Biochemist: This site mixes greasy methionines and leucines with histidines, serines and acidic side chains. How does a binder cover the nonpolar surface without stranding the polar groups? The target is an alphaproteobacterial Microcin J25-processing protein McjB C-terminal domain-containing protein.

Its sequence, possibly a single domain: MMGEAKKRKAQAAAWRSTLSVDEQKVANVAQRLWSIFPAQGACYRTSLFLKYHLSKAHGIDGQAVVGFVNDGTDDLYSSHAWFEFNGSKTDLGLSRPLHPDLQKAGPLLIQGHVVRSGWPWSYHATRPPAGLAAVRNMLAHPETAAHMEAMEELHLTMKATARSDDLIRAYLDNAPDSLTYDVVAQQVG

The starting 65-residue minibinder: MDDDDLSDEAIARAKAELLEIIKERAESAGLSPKTTRAWMSILSSPTISPKWFRFFIRQIASFLF

Structural biologist: Every structure and every effect on binding here comes from computation, not experiment.

Biochemist: Take the binder substitutions Arg58His/Phe63His. Is predicted binding stronger or weaker?

Structural biologist: Neither; about equal. In helix 3, position 58 trades a hydrogen bond to target His80 for packing against target Ser78 and Trp121. His63 keeps target Tyr44 and Leu154 but loses Met158 and Tyr171. The starting design remains the running best.

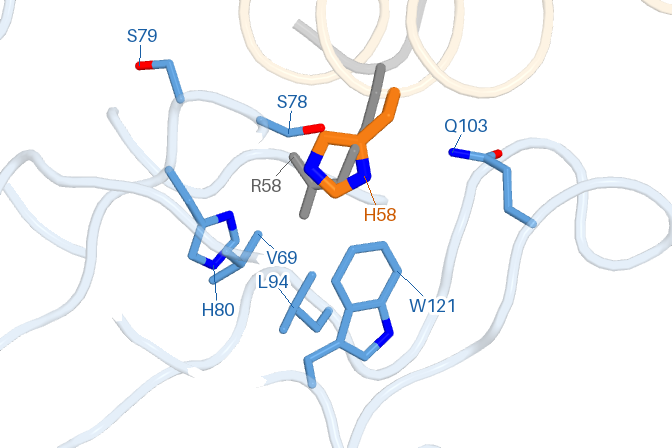
Arg58His, with the old side chain gray, the new one orange, and target residues including Ser78, His80 and Trp121 blue. Dashes in these pictures mark polar contacts in a single prediction; the description keeps to bonds found in a majority of the models.

Biochemist: Does Ala10Val reduce predicted binding?

Structural biologist: No, it holds. In helix 1, valine still meets target Leu102, but it and binder Arg13 lose touch with target Asp101. Candidates that tie are not carried forward.

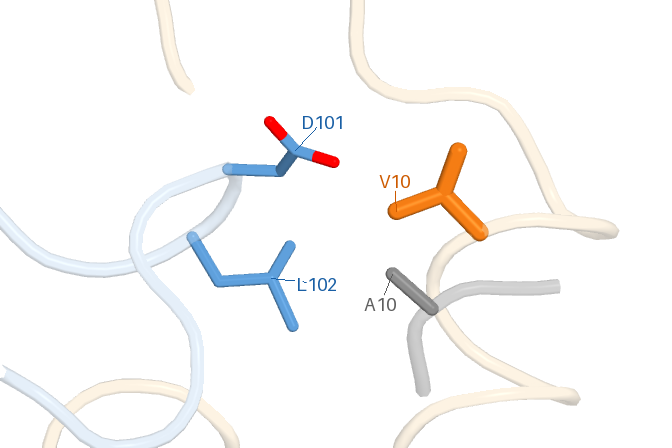
Ala10Val beside target Asp101 and Leu102.

Biochemist: Is modelled binding worse or better with Ile42Thr?

Structural biologist: Neither; essentially unchanged. This helix 2 position still rests against target His147, now with a hydrogen bond too. That bond may only repay the cost of taking a hydroxyl out of water.

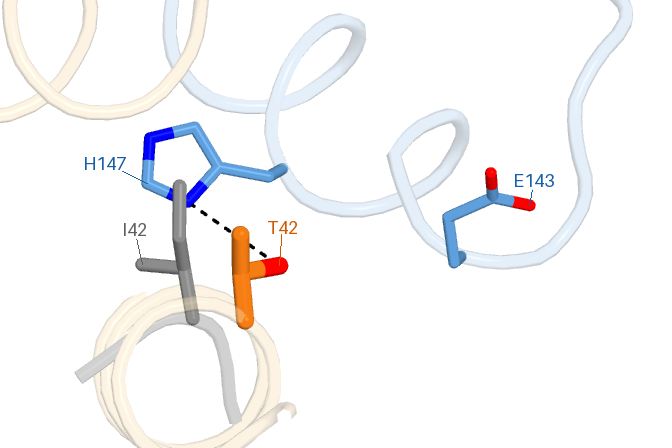
Ile42Thr with target Glu143 and His147.

Biochemist: Pick the word for Phe55Tyr/Ile57Val's predicted binding: stronger or weaker?

Structural biologist: Neither; about equal. In helix 3, Tyr55 leaves the target's methionines and hydrogen-bonds to its Asp71, Asp74 and Leu76 backbone, while Val57 settles against target His99. Polar gains may offset lost nonpolar packing.

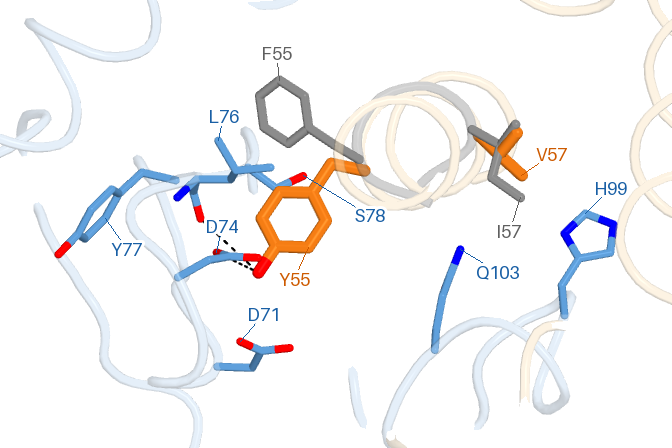
Phe55Tyr/Ile57Val with target Asp71, Asp74, Leu76 and His99.

Biochemist: Does Met1Ser reduce computed binding?

Structural biologist: No, it holds. Neither residue at the binder's N terminus makes lasting contact with the target.

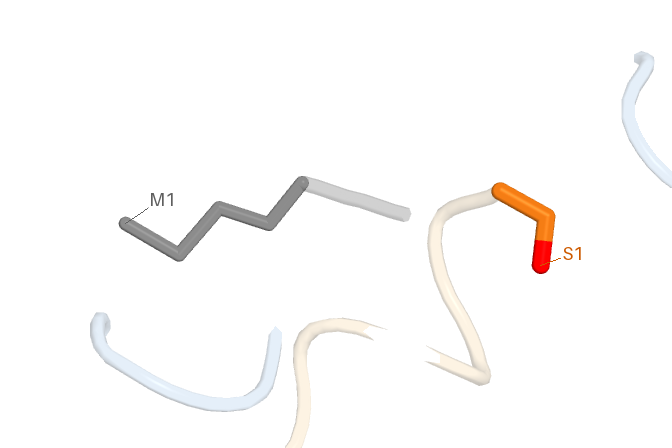
Met1Ser, with the old binder laid onto the new pose and no target residue near enough to draw.

Biochemist: Is predicted binding worse or better with Ser62Asn/Phe63His?

Structural biologist: Better, and this becomes the running best. Near the end of helix 3, Asn62 gives up serine's hydrogen bond to the target's Gly41 backbone and lies against its Cys43 as well as Tyr44. His63 retains target Tyr44, Leu154 and Met158, losing Tyr171. Binder Arg25 also leaves the like-charged target Arg45 and pairs with target Asp177, though that happens in tied candidates too. Neither substitution appears alone, so the credit belongs to the pair.

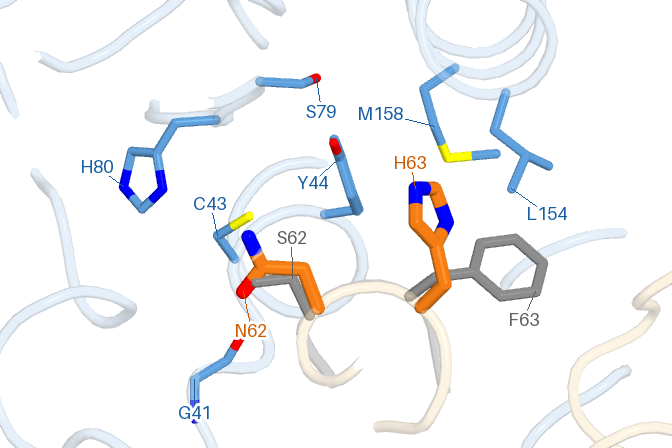
Ser62Asn/Phe63His with target Gly41, Cys43, Tyr44, Leu154 and Met158.

Biochemist: On that background, is Ser28Ala/Trp52Leu expected to bind more strongly or more weakly?

Structural biologist: Neither; about equally. Ala28 in helix 1 makes a backbone hydrogen bond to target Asn174, which serine only grazes. In helix 3, the smaller Leu52 keeps target Met138 and exchanges His141 and Thr144 for Leu76.

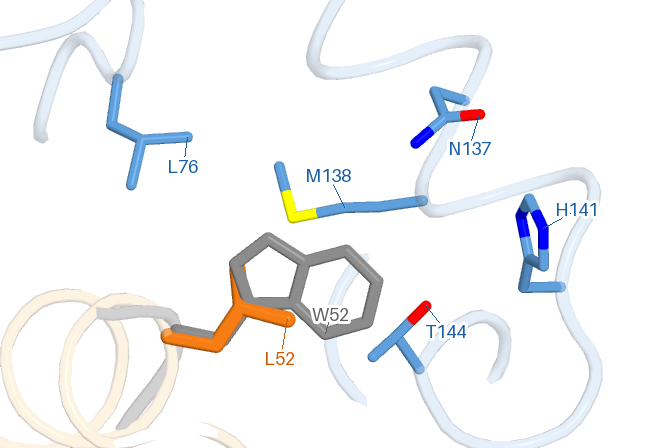
Trp52Leu with target Leu76, Met138, His141 and Thr144.

Biochemist: Does Phe55Gln reduce predicted binding?

Structural biologist: No, it holds. Glutamine loses target Met138 and Met148, stays against Leu76 and hydrogen-bonds to Ser78. As with tyrosine, this suggests a position bordering both nonpolar and polar surface, able to use either.

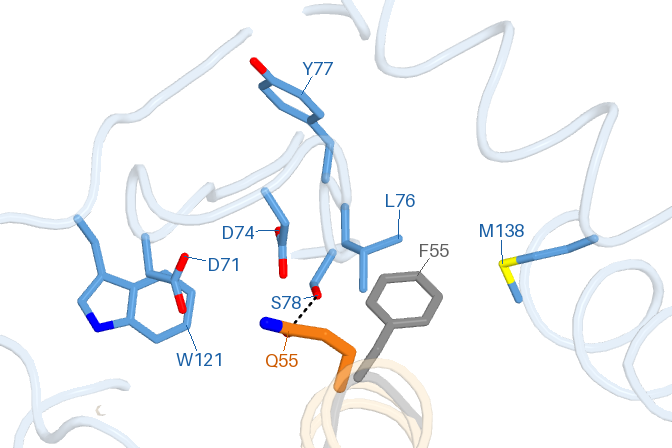
Phe55Gln with target Leu76, Ser78 and Met138.

Biochemist: Is computed binding worse or better with Thr47Tyr?

Structural biologist: Neither; about the same. This binder loop threonine only brushes target Glu143, and the larger ring finds no steady partner.

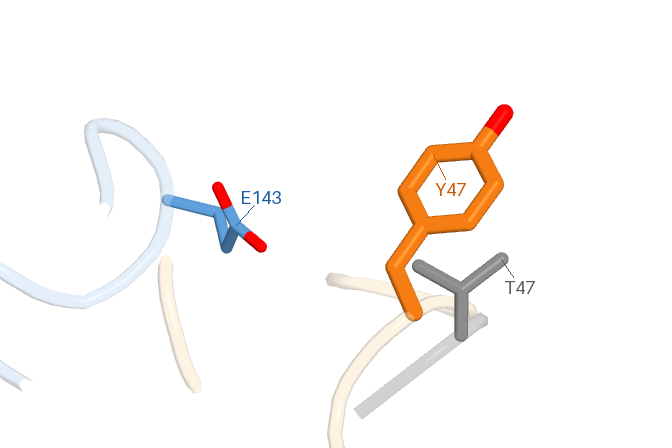
Thr47Tyr near target Glu143.

Biochemist: Which word fits Phe56Met's modelled binding: stronger or weaker?

Structural biologist: Neither; about equal. The helix 3 phenylalanine touches target Met138, Thr144, His147 and Met151, whereas methionine keeps only His147. New contacts elsewhere, including binder Ile21 against target Leu98, may compensate.

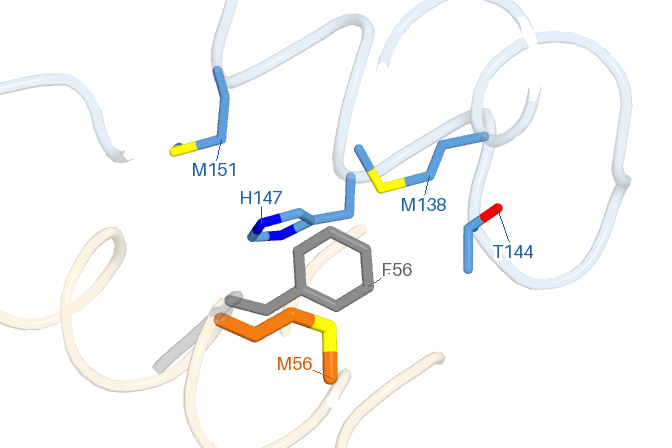
Phe56Met with target Met138, Thr144, His147 and Met151.

Biochemist: Is Ile11Val expected to reduce binding?

Structural biologist: No, predicted binding holds. The shorter helix 1 side chain scarcely reaches target Leu102, so isoleucine's contact there probably contributes little.

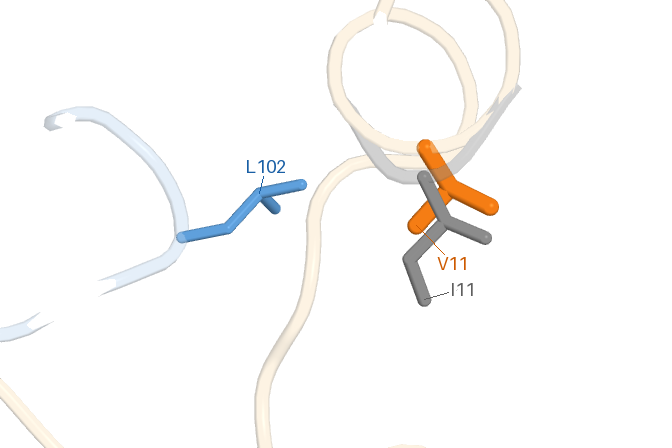
Ile11Val beside target Leu102.

Biochemist: Is predicted binding worse or better with Ala14Gln/Arg54Ile?

Structural biologist: Worse. Gln14 in helix 1 adds a hydrogen bond to target His99 and reaches Leu102, but binder Glu17 and Leu18 lose their hold on that histidine. In helix 3, Ile54 largely gives up arginine's packing against target Leu102. Glutamine may displace its neighbours, although either substitution could be responsible.

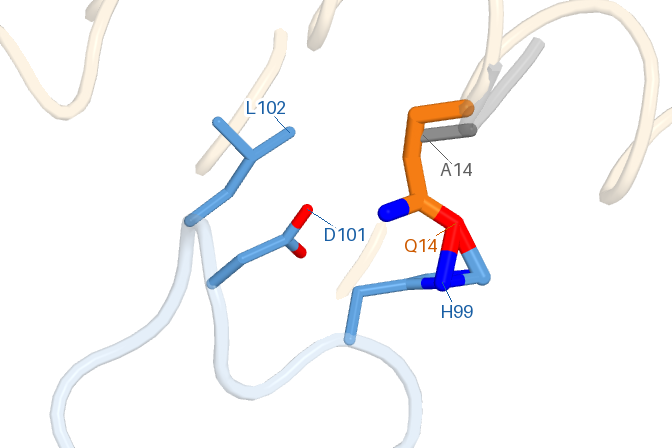
Ala14Gln with target His99, Asp101 and Leu102.

Biochemist: For Arg25Glu/Phe65Tyr, is computed binding stronger or weaker?

Structural biologist: Weaker. Reversing the charge in helix 1 removes the salt bridge to target Asp177 and the packing against Pro176. At the binder's C terminus, Tyr65 moves from target Ala42 and Leu98 to Gln40, keeping its backbone hydrogen bond to target Arg45. Lost charge pairing and lost nonpolar contact are both plausible causes.

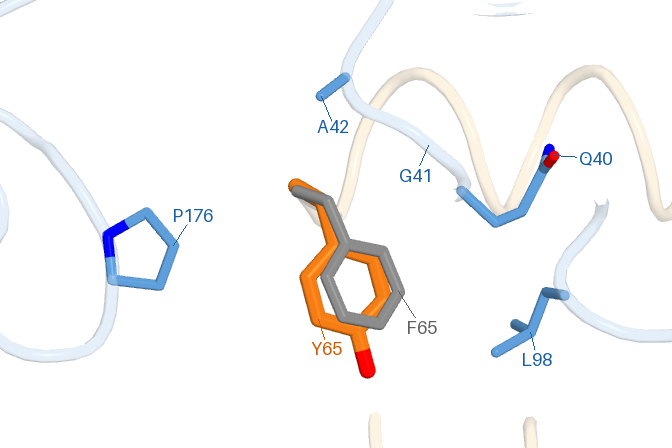
Phe65Tyr with target Gln40, Ala42 and Leu98.

Biochemist: Does Phe56Asn/Arg58Leu reduce modelled binding?

Structural biologist: Yes, it does. Asn56 hydrogen-bonds to target His147 but loses Met138, Thr144 and Met151. Leu58 touches target Ser78 and Trp121 without arginine's hydrogen bond to the target's Lys104 backbone. Methionine at binder position 56 sheds the same packing and ties, so the cost may lie in asparagine's polarity, the missing arginine, or both.

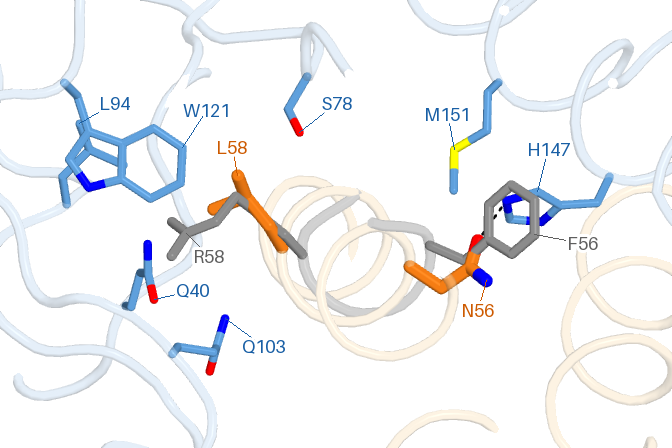
Phe56Asn/Arg58Leu with target Ser78, Trp121, His147 and Met151.

Biochemist: Is predicted binding worse or better with Leu31Met?

Structural biologist: Worse. This binder loop leucine only skims target Leu154, and methionine has no stable contact, which explains little. The effect may be indirect, since binder Ala38 and Trp39 lose target Ala146 and Leu154, respectively.

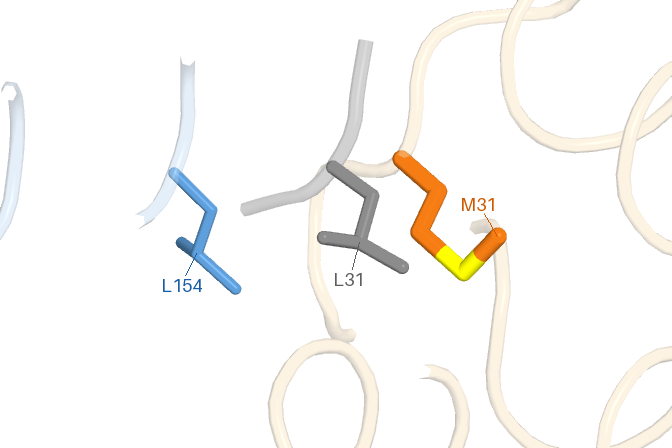
Leu31Met near target Leu154.

Biochemist: Pick the word for Ala61Phe/His63Met's predicted binding: stronger or weaker?

Structural biologist: Much weaker. In helix 3, Phe61 meets target Leu98 just as alanine does, while Met63 keeps target Leu154 but loses Tyr44 and Met158. Binder Phe65 also comes off target Leu98. The new ring may crowd this region, but its effect cannot be separated from losing the histidine.

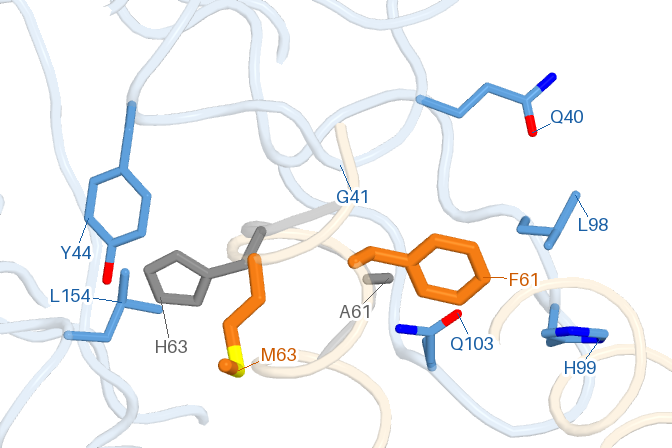
Ala61Phe/His63Met with target Tyr44, Leu98 and Leu154.

Biochemist: Does Trp39Phe reduce predicted binding?

Structural biologist: No, it increases it, and this candidate becomes the running best. In helix 2, phenylalanine gives up tryptophan's hydrogen bond to target His147, keeps the packing against His147 and Leu154, and adds Met151. The smaller, wholly nonpolar ring seems to fit this largely greasy patch better. Binder Leu18 and Ile21 also gain contact with target Leu98.

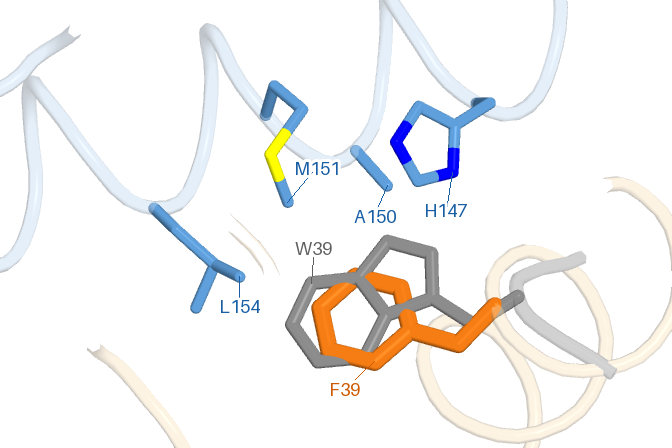
Trp39Phe with target His147, Met151 and Leu154.

Biochemist: Is modelled binding worse or better with Phe39Arg/Leu64Ile?

Structural biologist: Far worse. Arg39 loses target Met151 and hardly reaches His147 or Leu154. In helix 3, Ile64 gains a backbone hydrogen bond with target Gly41, where leucine merely brushes target Pro176, but binder Arg25 loses its salt bridge. A charge facing the nonpolar patch is a likely problem, though the two substitutions are not separated.

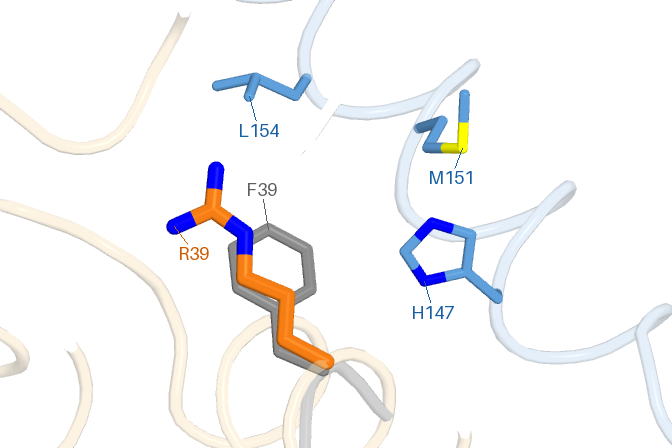
Phe39Arg with target His147, Met151 and Leu154.

Biochemist: Which design comes out best overall?

Structural biologist: The one carrying Trp39Phe/Ser62Asn/Phe63His. It is predicted to bind better than the start, and its interface is modelled with confidence.

Its sequence: MDDDDLSDEAIARAKAELLEIIKERAESAGLSPKTTRAFMSILSSPTISPKWFRFFIRQIANHLF

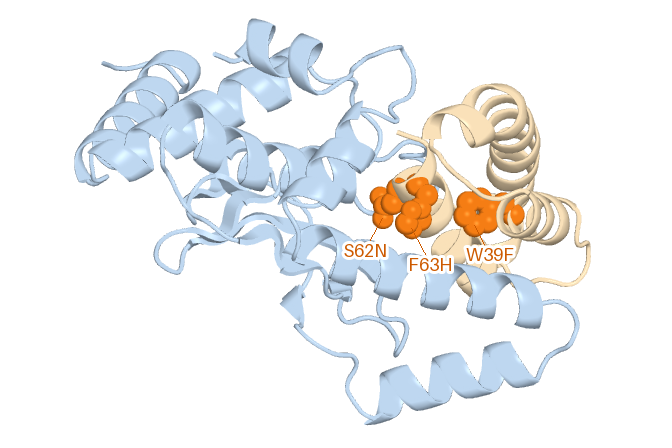
The whole final complex, target pale blue and binder pale orange, with the Trp39Phe/Ser62Asn/Phe63His side chains as orange spheres.

Biochemist: So what does this target want from a binder?

Structural biologist: The predictions favor a compact aromatic ring at binder position 39, against target His147, Met151 and Leu154, and the binder pair Asn62 and His63 beside target Tyr44. Helix 3 carries much of the interface. Its Trp52, Phe55 and Phe56 gather around target Met138, with some latitude: candidates with leucine at 52, tyrosine or glutamine at 55, or methionine at 56 all tie. Its Arg58 and Gln59 supply hydrogen bonds to the target backbone. Helix 1 covers the target loop from Leu98 to Leu102 with small and aliphatic side chains flanked by charged ones, and offers Arg25 to target Asp177.

The predictions disfavor methionine at binder position 31. With less certainty, because these changes come in pairs, they also argue against arginine at 39, bulk at 14 or 61, an acid at 25, asparagine at 56 and methionine at 63. An extra hydrogen bond alone is no assurance of better predicted binding, and both improving candidates give one up at a substituted position.